Designing a minibinder against a Bacillales Nudix hydrolase domain

This site on a Nudix hydrolase domain-containing protein from Bacillales poses a mixed chemical problem. Arginines and lysines lie near an exposed strand edge and a patch of aromatic and aliphatic side chains. A binder covering them displaces water from charged, polar and oily groups alike, each at a different cost.

The target sequence is: MKHSGRVIILENDHVLLIKRTKKEQVYYVFPGGKAEAGETPEMTAIREAYEELGVQVELETCFFELDFNGVRQFYYLASITGGVLGTGTAEEFTTGEGTYELVWVHIPELGNHPVVPLEVVEKLVK

The starting minibinder has 83 residues: MEELIKLSREEAAEYLKEEGIDIPAEGFKIQLFKQKGDVLTFSAYAPSPENPDDEDDFLFVYVYLTVDGEFVDVGLEPSPKFQ

All structures and effects on binding described here come from computational prediction, not measurement. Each variant carries mutations in the binder and is compared with the reference, the best design up to that point.

The first variant puts threonine in place of Leu59, in the binder's third strand, and the modelled interface improves. Either side chain only grazes target Gln25. Threonine generally suits an exposed strand position, but the local contacts do not explain the gain. Elsewhere, binder Asp56 meets target Val29 and no longer sits near the like charge of target Glu52. This variant becomes the reference.

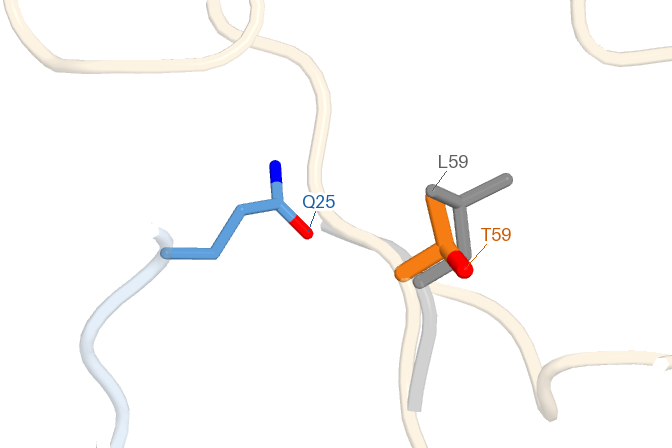
Threonine in place of Leu59 beside target Gln25, with the old side chain gray, the new one orange and target residues blue. Each close-up shows one of several predicted models, with close polar atoms joined by dashes; some don't hold up in repeat predictions, and the text doesn't count them.

With tryptophan in place of Phe60 in the third strand and isoleucine in place of Glu77 in a loop, the design is predicted to bind better. Trp60 keeps the backbone hydrogen bond to target Gln25 and lays a larger ring against target Tyr27, Pro114 and Val116. Ile77 still touches target Glu24, but without setting one acid against another. Either change could help, and both are carried forward.

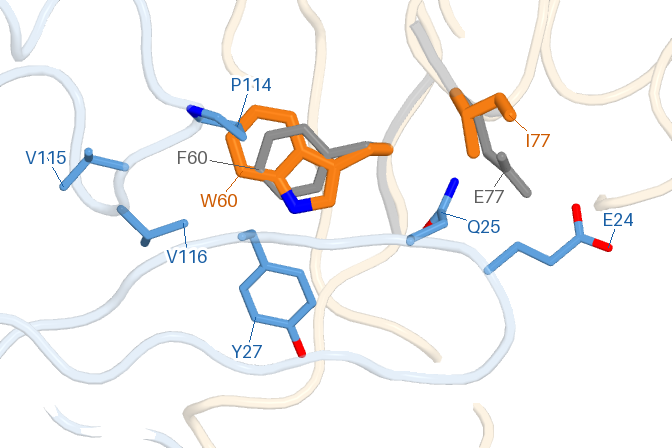
Tryptophan in place of Phe60 and isoleucine in place of Glu77, with target Glu24, Gln25, Tyr27 and Pro114 to Val116.

Leucine in place of Gln31 in the first strand, arginine in place of Glu55 in the acidic loop and tyrosine in place of Phe58 in the third strand are together predicted to destabilize the complex greatly. No reliable binding arrangement emerges. In the reference, Glu55 forms a salt bridge with target Arg6 and lies against target Lys34, so an arginine there may be repelled, though the other mutations could also contribute. The reference stands.

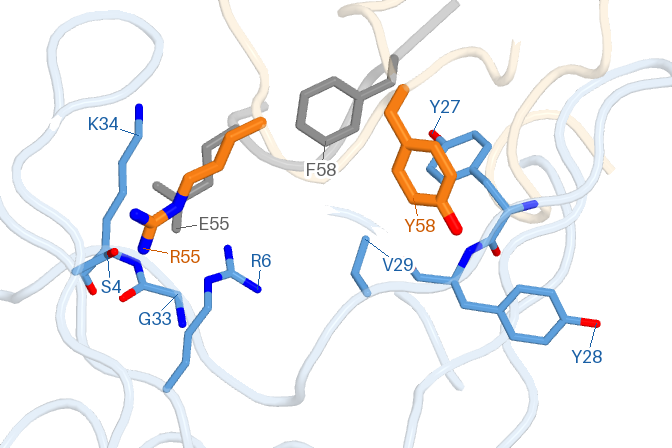
Arginine in place of Glu55 and tyrosine in place of Phe58, laid onto the earlier design's pose near target Arg6, Tyr27 and Lys34.

The next variant has lysine in place of Glu18 in the first helix and phenylalanine in place of Trp60. It is predicted to bind worse. Position 18 makes no lasting target contact, and phenylalanine touches the same residues as tryptophan. The smaller ring may bury less surface, although an indirect effect from the helix remains possible. Neither mutation is kept.

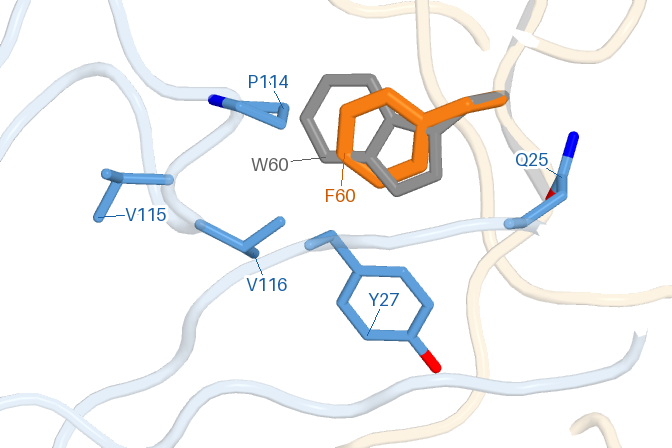
Phenylalanine in place of Trp60, with target Gln25, Tyr27 and Pro114 to Val116.

With glutamine in place of Asp56 in the acidic loop and lysine in place of Phe58, the modelled interface deteriorates sharply, and the binder cannot be placed with confidence. In the reference, Asp56 pairs with target Arg6, while Phe58 nestles among target Tyr27, Phe68 and Val116. Removing a salt bridge and pushing a charge into a hydrophobic patch are both plausible costs. The variant is dropped.

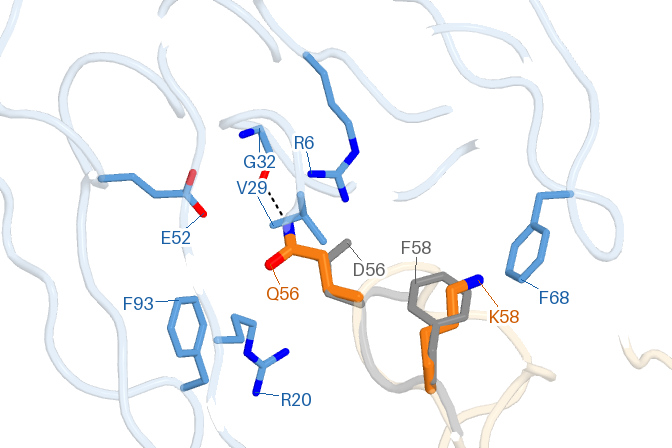
Glutamine in place of Asp56 and lysine in place of Phe58, with target Arg6, Arg20, Val29 and Phe68.

Isoleucine in place of Ala12 in the first helix, together with methionine in place of Phe58, is predicted to stabilize the complex. Position 12 has no steady partner on the target. Met58 retains the backbone hydrogen bond to target Tyr27 and all of phenylalanine's packing partners, so a ring appears unnecessary, and a flexible nonpolar chain may fit more easily. Binder Glu55 also gains hydrogen bonds to target Ser4 and Gln73. Both mutations enter the reference, their separate effects unknown.

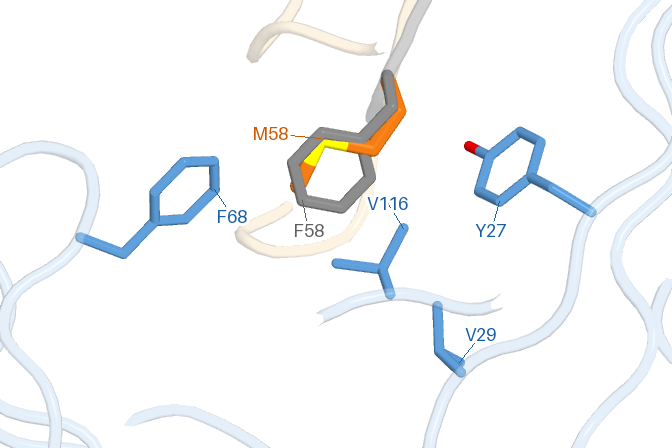
Methionine in place of Phe58, with target Tyr27, Val29, Phe68 and Val116.

A variant with leucine in place of Phe33 and glutamate in place of Lys36, both in the first strand, plus proline in place of loop residue Leu76, is predicted to bind far worse. Phe33 rests on target Asn112, His113 and Pro114, whereas Leu33 here merely brushes target Gly111. Position 76 loses its backbone hydrogen bond to target Gln25, perhaps because proline has no amide hydrogen to donate. Position 36 makes no steady contact. The costs cannot be separated, and the reference is unchanged.

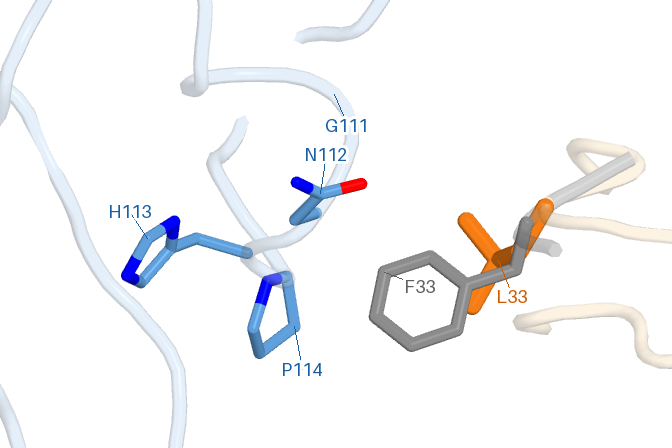
Leucine in place of Phe33, with target Gly111 to Pro114.

With isoleucine in place of Trp60 as the only mutation, the modelled interface deteriorates. The backbone bond to target Gln25 and contact with target Tyr27 survive, but isoleucine misses target Pro114, Val115 and Val116, which tryptophan covers in the current reference. The broad indole ring seems to bridge surfaces that a short branched chain cannot. Trp60 stays.

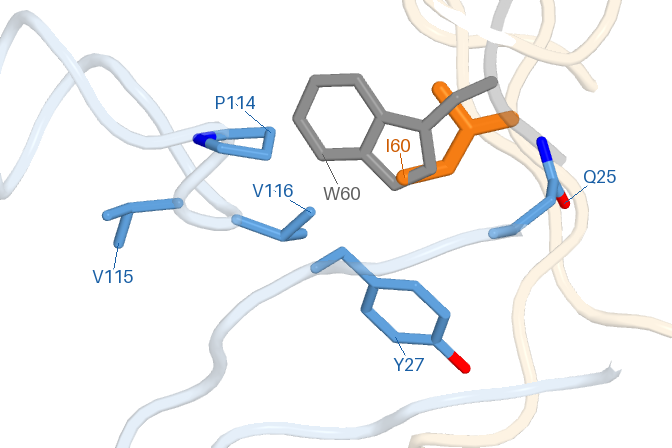
Isoleucine in place of Trp60, with target Gln25, Tyr27 and Pro114 to Val116.

Threonine in place of Ser8 in the first helix and leucine in place of Thr59 leave predicted binding about the same. Position 8 does not engage the target, and Leu59 only skims target Gln25. Since this reverses the first mutation without clear cost, threonine's advantage may depend on the surrounding sequence. The reference is retained.

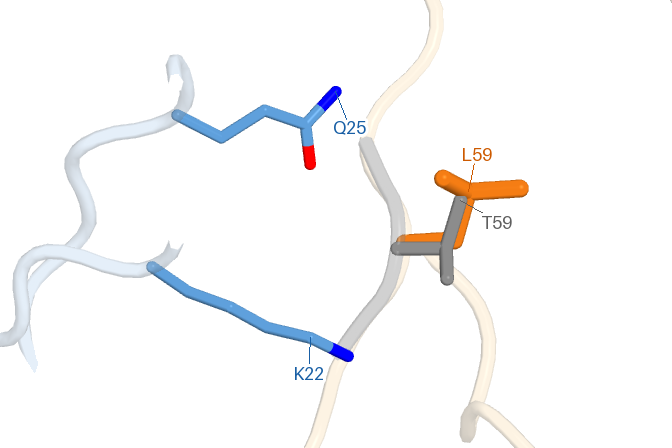
Leucine in place of Thr59, with target Lys22 and Gln25.

Threonine in place of Glu55 and leucine in place of Trp60 are predicted to destabilize the complex. Thr55 offers target Arg6 a hydrogen bond instead of a salt bridge and loses touch with target Ser4, Lys34 and Gln73. Leu60, like isoleucine, lets go of target Pro114 to Val116. Shorter reach may matter at both positions, and neither mutation is adopted.

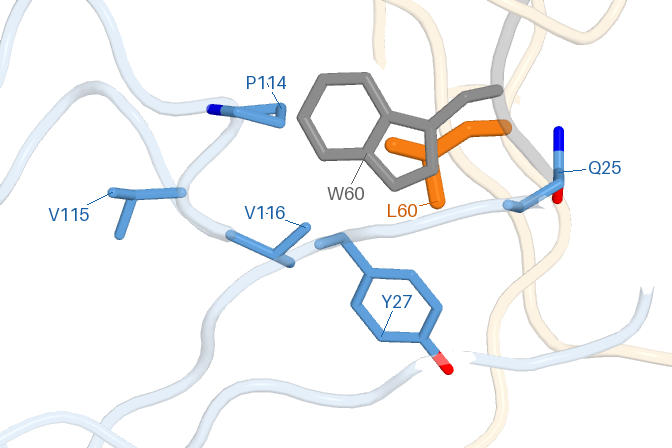
Leucine in place of Trp60, with target Gln25, Tyr27 and Pro114 to Val116.

Another variant combines lysine in place of Glu14 in the first helix, leucine in place of Phe33, and alanine in place of Ser43 in the second strand. The modelled interface improves. This time Leu33 rests against target Asn112 and His113, and binder Gln31 gains a hydrogen bond to the backbone of target Gly111. Positions 14 and 43 have no steady target contact, so any effect of theirs is probably indirect. All three join the reference, which suggests that Leu33 alone does not account for the earlier large loss.

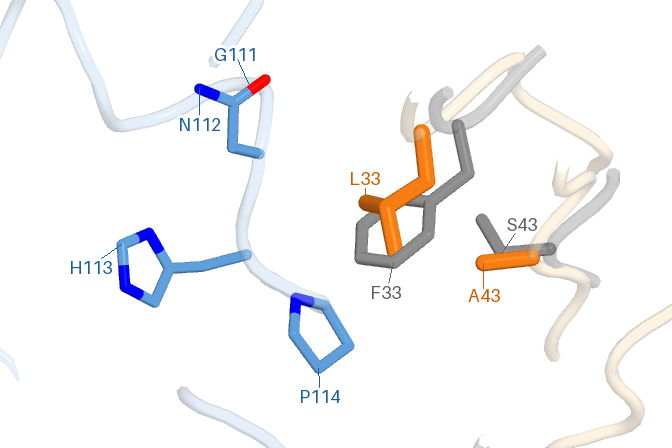
Leucine in place of Phe33 and alanine in place of Ser43, with target Gly111 to Pro114.

With valine in place of Ile30 in the first strand and histidine in place of Ile77, the design is predicted to bind far worse. Position 30 still grazes target Leu118, and His77 even adds a hydrogen bond to the backbone of target Glu24. Binder Gln31 loses its bond to target Gly111, and binder Trp60 leaves target Val115, but these modest changes do not explain so large a drop. Both mutations are discarded.

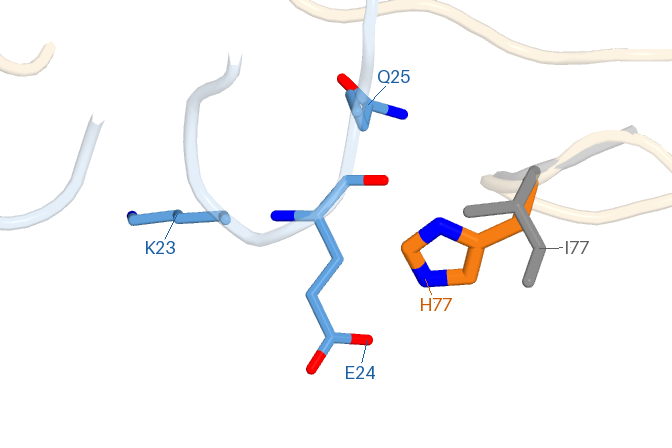
Histidine in place of Ile77, with target Lys23, Glu24 and Gln25.

Leucine in place of loop residue Asn51 leaves the modelled interface essentially unchanged. Both side chains make only glancing contact with target Lys22, so the added hydrophobic surface probably finds little to cover. Asn51 remains.

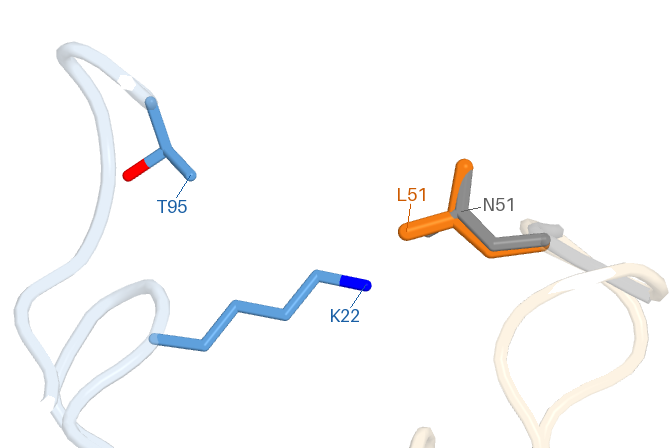
Leucine in place of Asn51, with target Lys22 and Thr95.

Valine in place of Pro47 in the second strand and asparagine in place of Asp56 are predicted to destabilize the complex severely. Val47 keeps proline's contacts with target Phe68 and Asn69. Asn56 resembles aspartate in shape but is neutral, so the salt bridge to target Arg6 becomes a hydrogen bond, and packing against target Arg20 and Val29 also goes. The missing charge is a likely cause, consistent with the Gln56 variant, though neither isolates it. The reference holds.

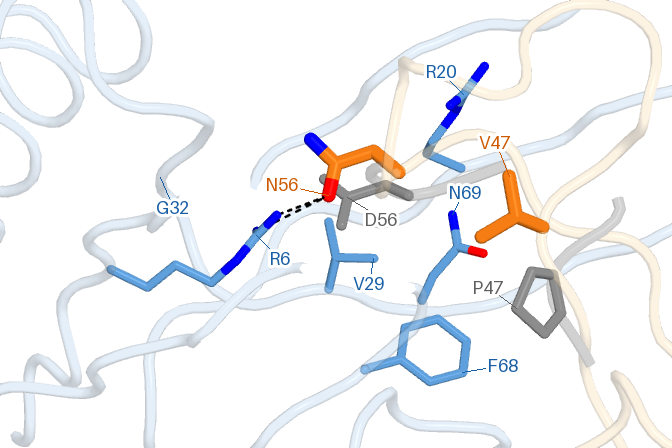
Asparagine in place of Asp56 and valine in place of Pro47, with target Arg6, Arg20, Phe68 and Asn69.

A variant with asparagine in place of Tyr45 in the second strand and glutamate in place of loop residue Asp53 is predicted to bind worse. Tyr45 lies against target Phe68 and Val116 and hydrogen bonds to the backbone of target Leu118, whereas the small Asn45 scarcely reaches Val116. Glu53 gains a salt bridge to target Lys2, apparently too little to compensate. Neither is carried forward.

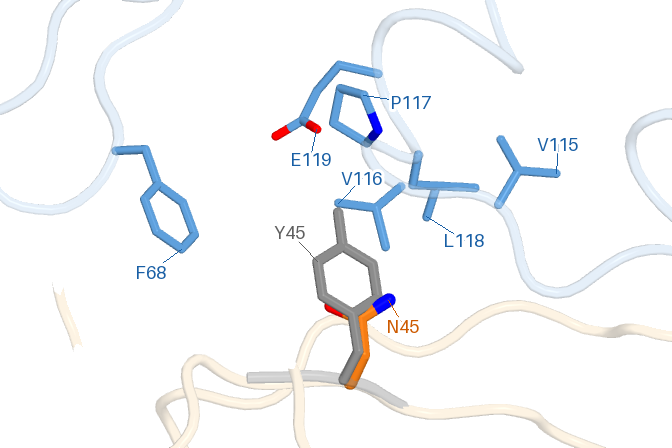
Asparagine in place of Tyr45, with target Phe68 and Val115 to Glu119.

With arginine in place of Ile30, leucine in place of Tyr45 and alanine in place of Pro47, the modelled interface deteriorates greatly. The binder shifts on the target. Leu45 loses target Phe68 and the bond to target Leu118, Ala47 loses target Asn69, and Arg30 only brushes target Glu122. The salt bridge from binder Lys29 to target Glu119 also breaks. The second strand may help set the binder's position, although Arg30 could share responsibility. The variant is set aside.

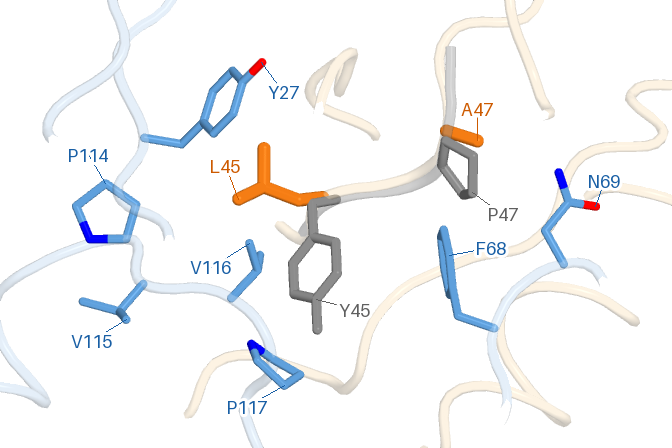
Leucine in place of Tyr45 and alanine in place of Pro47, with target Tyr27, Phe68, Asn69 and Val116.

Methionine in place of Leu32 in the first strand, phenylalanine in place of Tyr45 and aspartate in place of Glu55 give a design predicted to bind far worse. Position 32 remains peripheral. Phe45 preserves the ring packing but lacks the hydroxyl for bonding to target Leu118. Asp55, one carbon shorter than glutamate, still touches target Lys34 but loses target Ser4, Arg6 and Gln73. Even conservative mutations can thus remove polar contacts, which plausibly explains the decline. None is kept.

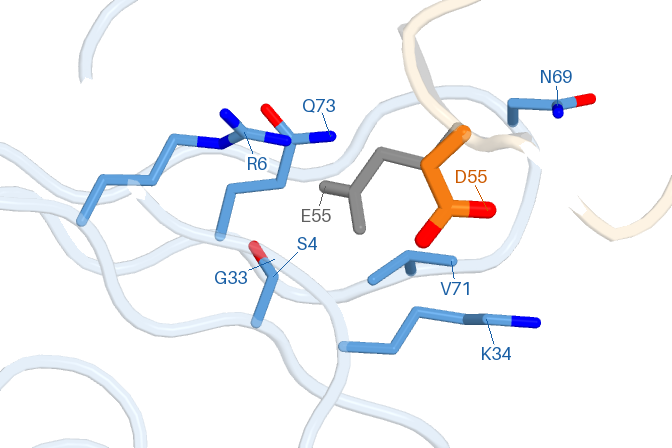
Aspartate in place of Glu55, with target Ser4, Arg6, Lys34 and Gln73.

The best design overall differs from the start by Ile12, Lys14, Leu33, Ala43, Met58, Thr59, Trp60 and Ile77. It is predicted to bind far better than the starting minibinder, and its interface is modelled with confidence.

Its sequence is: MEELIKLSREEIAKYLKEEGIDIPAEGFKIQLLKQKGDVLTFAAYAPSPENPDDEDDMTWVYVYLTVDGEFVDVGLIPSPKFQ

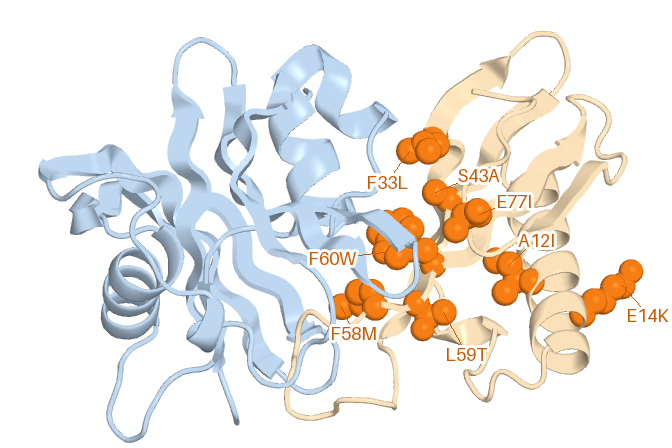
The whole final complex, with the target pale blue, the binder pale orange and side chains that differ from the start as orange spheres.

For this target, the predictions favor an acidic loop beside a hydrophobic strand. In the loop, they favor glutamate at binder position 55 and aspartate at 56, both paired with target Arg6, while binder Glu50, Asp54 and Asp57 meet the basic group of target Arg20, Lys22 and Lys23. Backbone hydrogen bonds from binder positions 58, 60 and 76 hold the target strand at Gln25 and Tyr27. The neighboring hydrophobic patch appears to suit a nonpolar chain such as methionine at binder position 58, a large aromatic at 60, and tyrosine at 45, which supplies both ring and hydroxyl. Binder Lys29, Gln31, Leu33, Pro47 and Ile77 complete the rim.

Although most of the evidence comes from combined mutations, the predictions argue against neutralizing or reversing the charges at binder positions 55 and 56, shortening the side chains at 45, 55 or 60, placing a charge at 58, or putting proline at 76.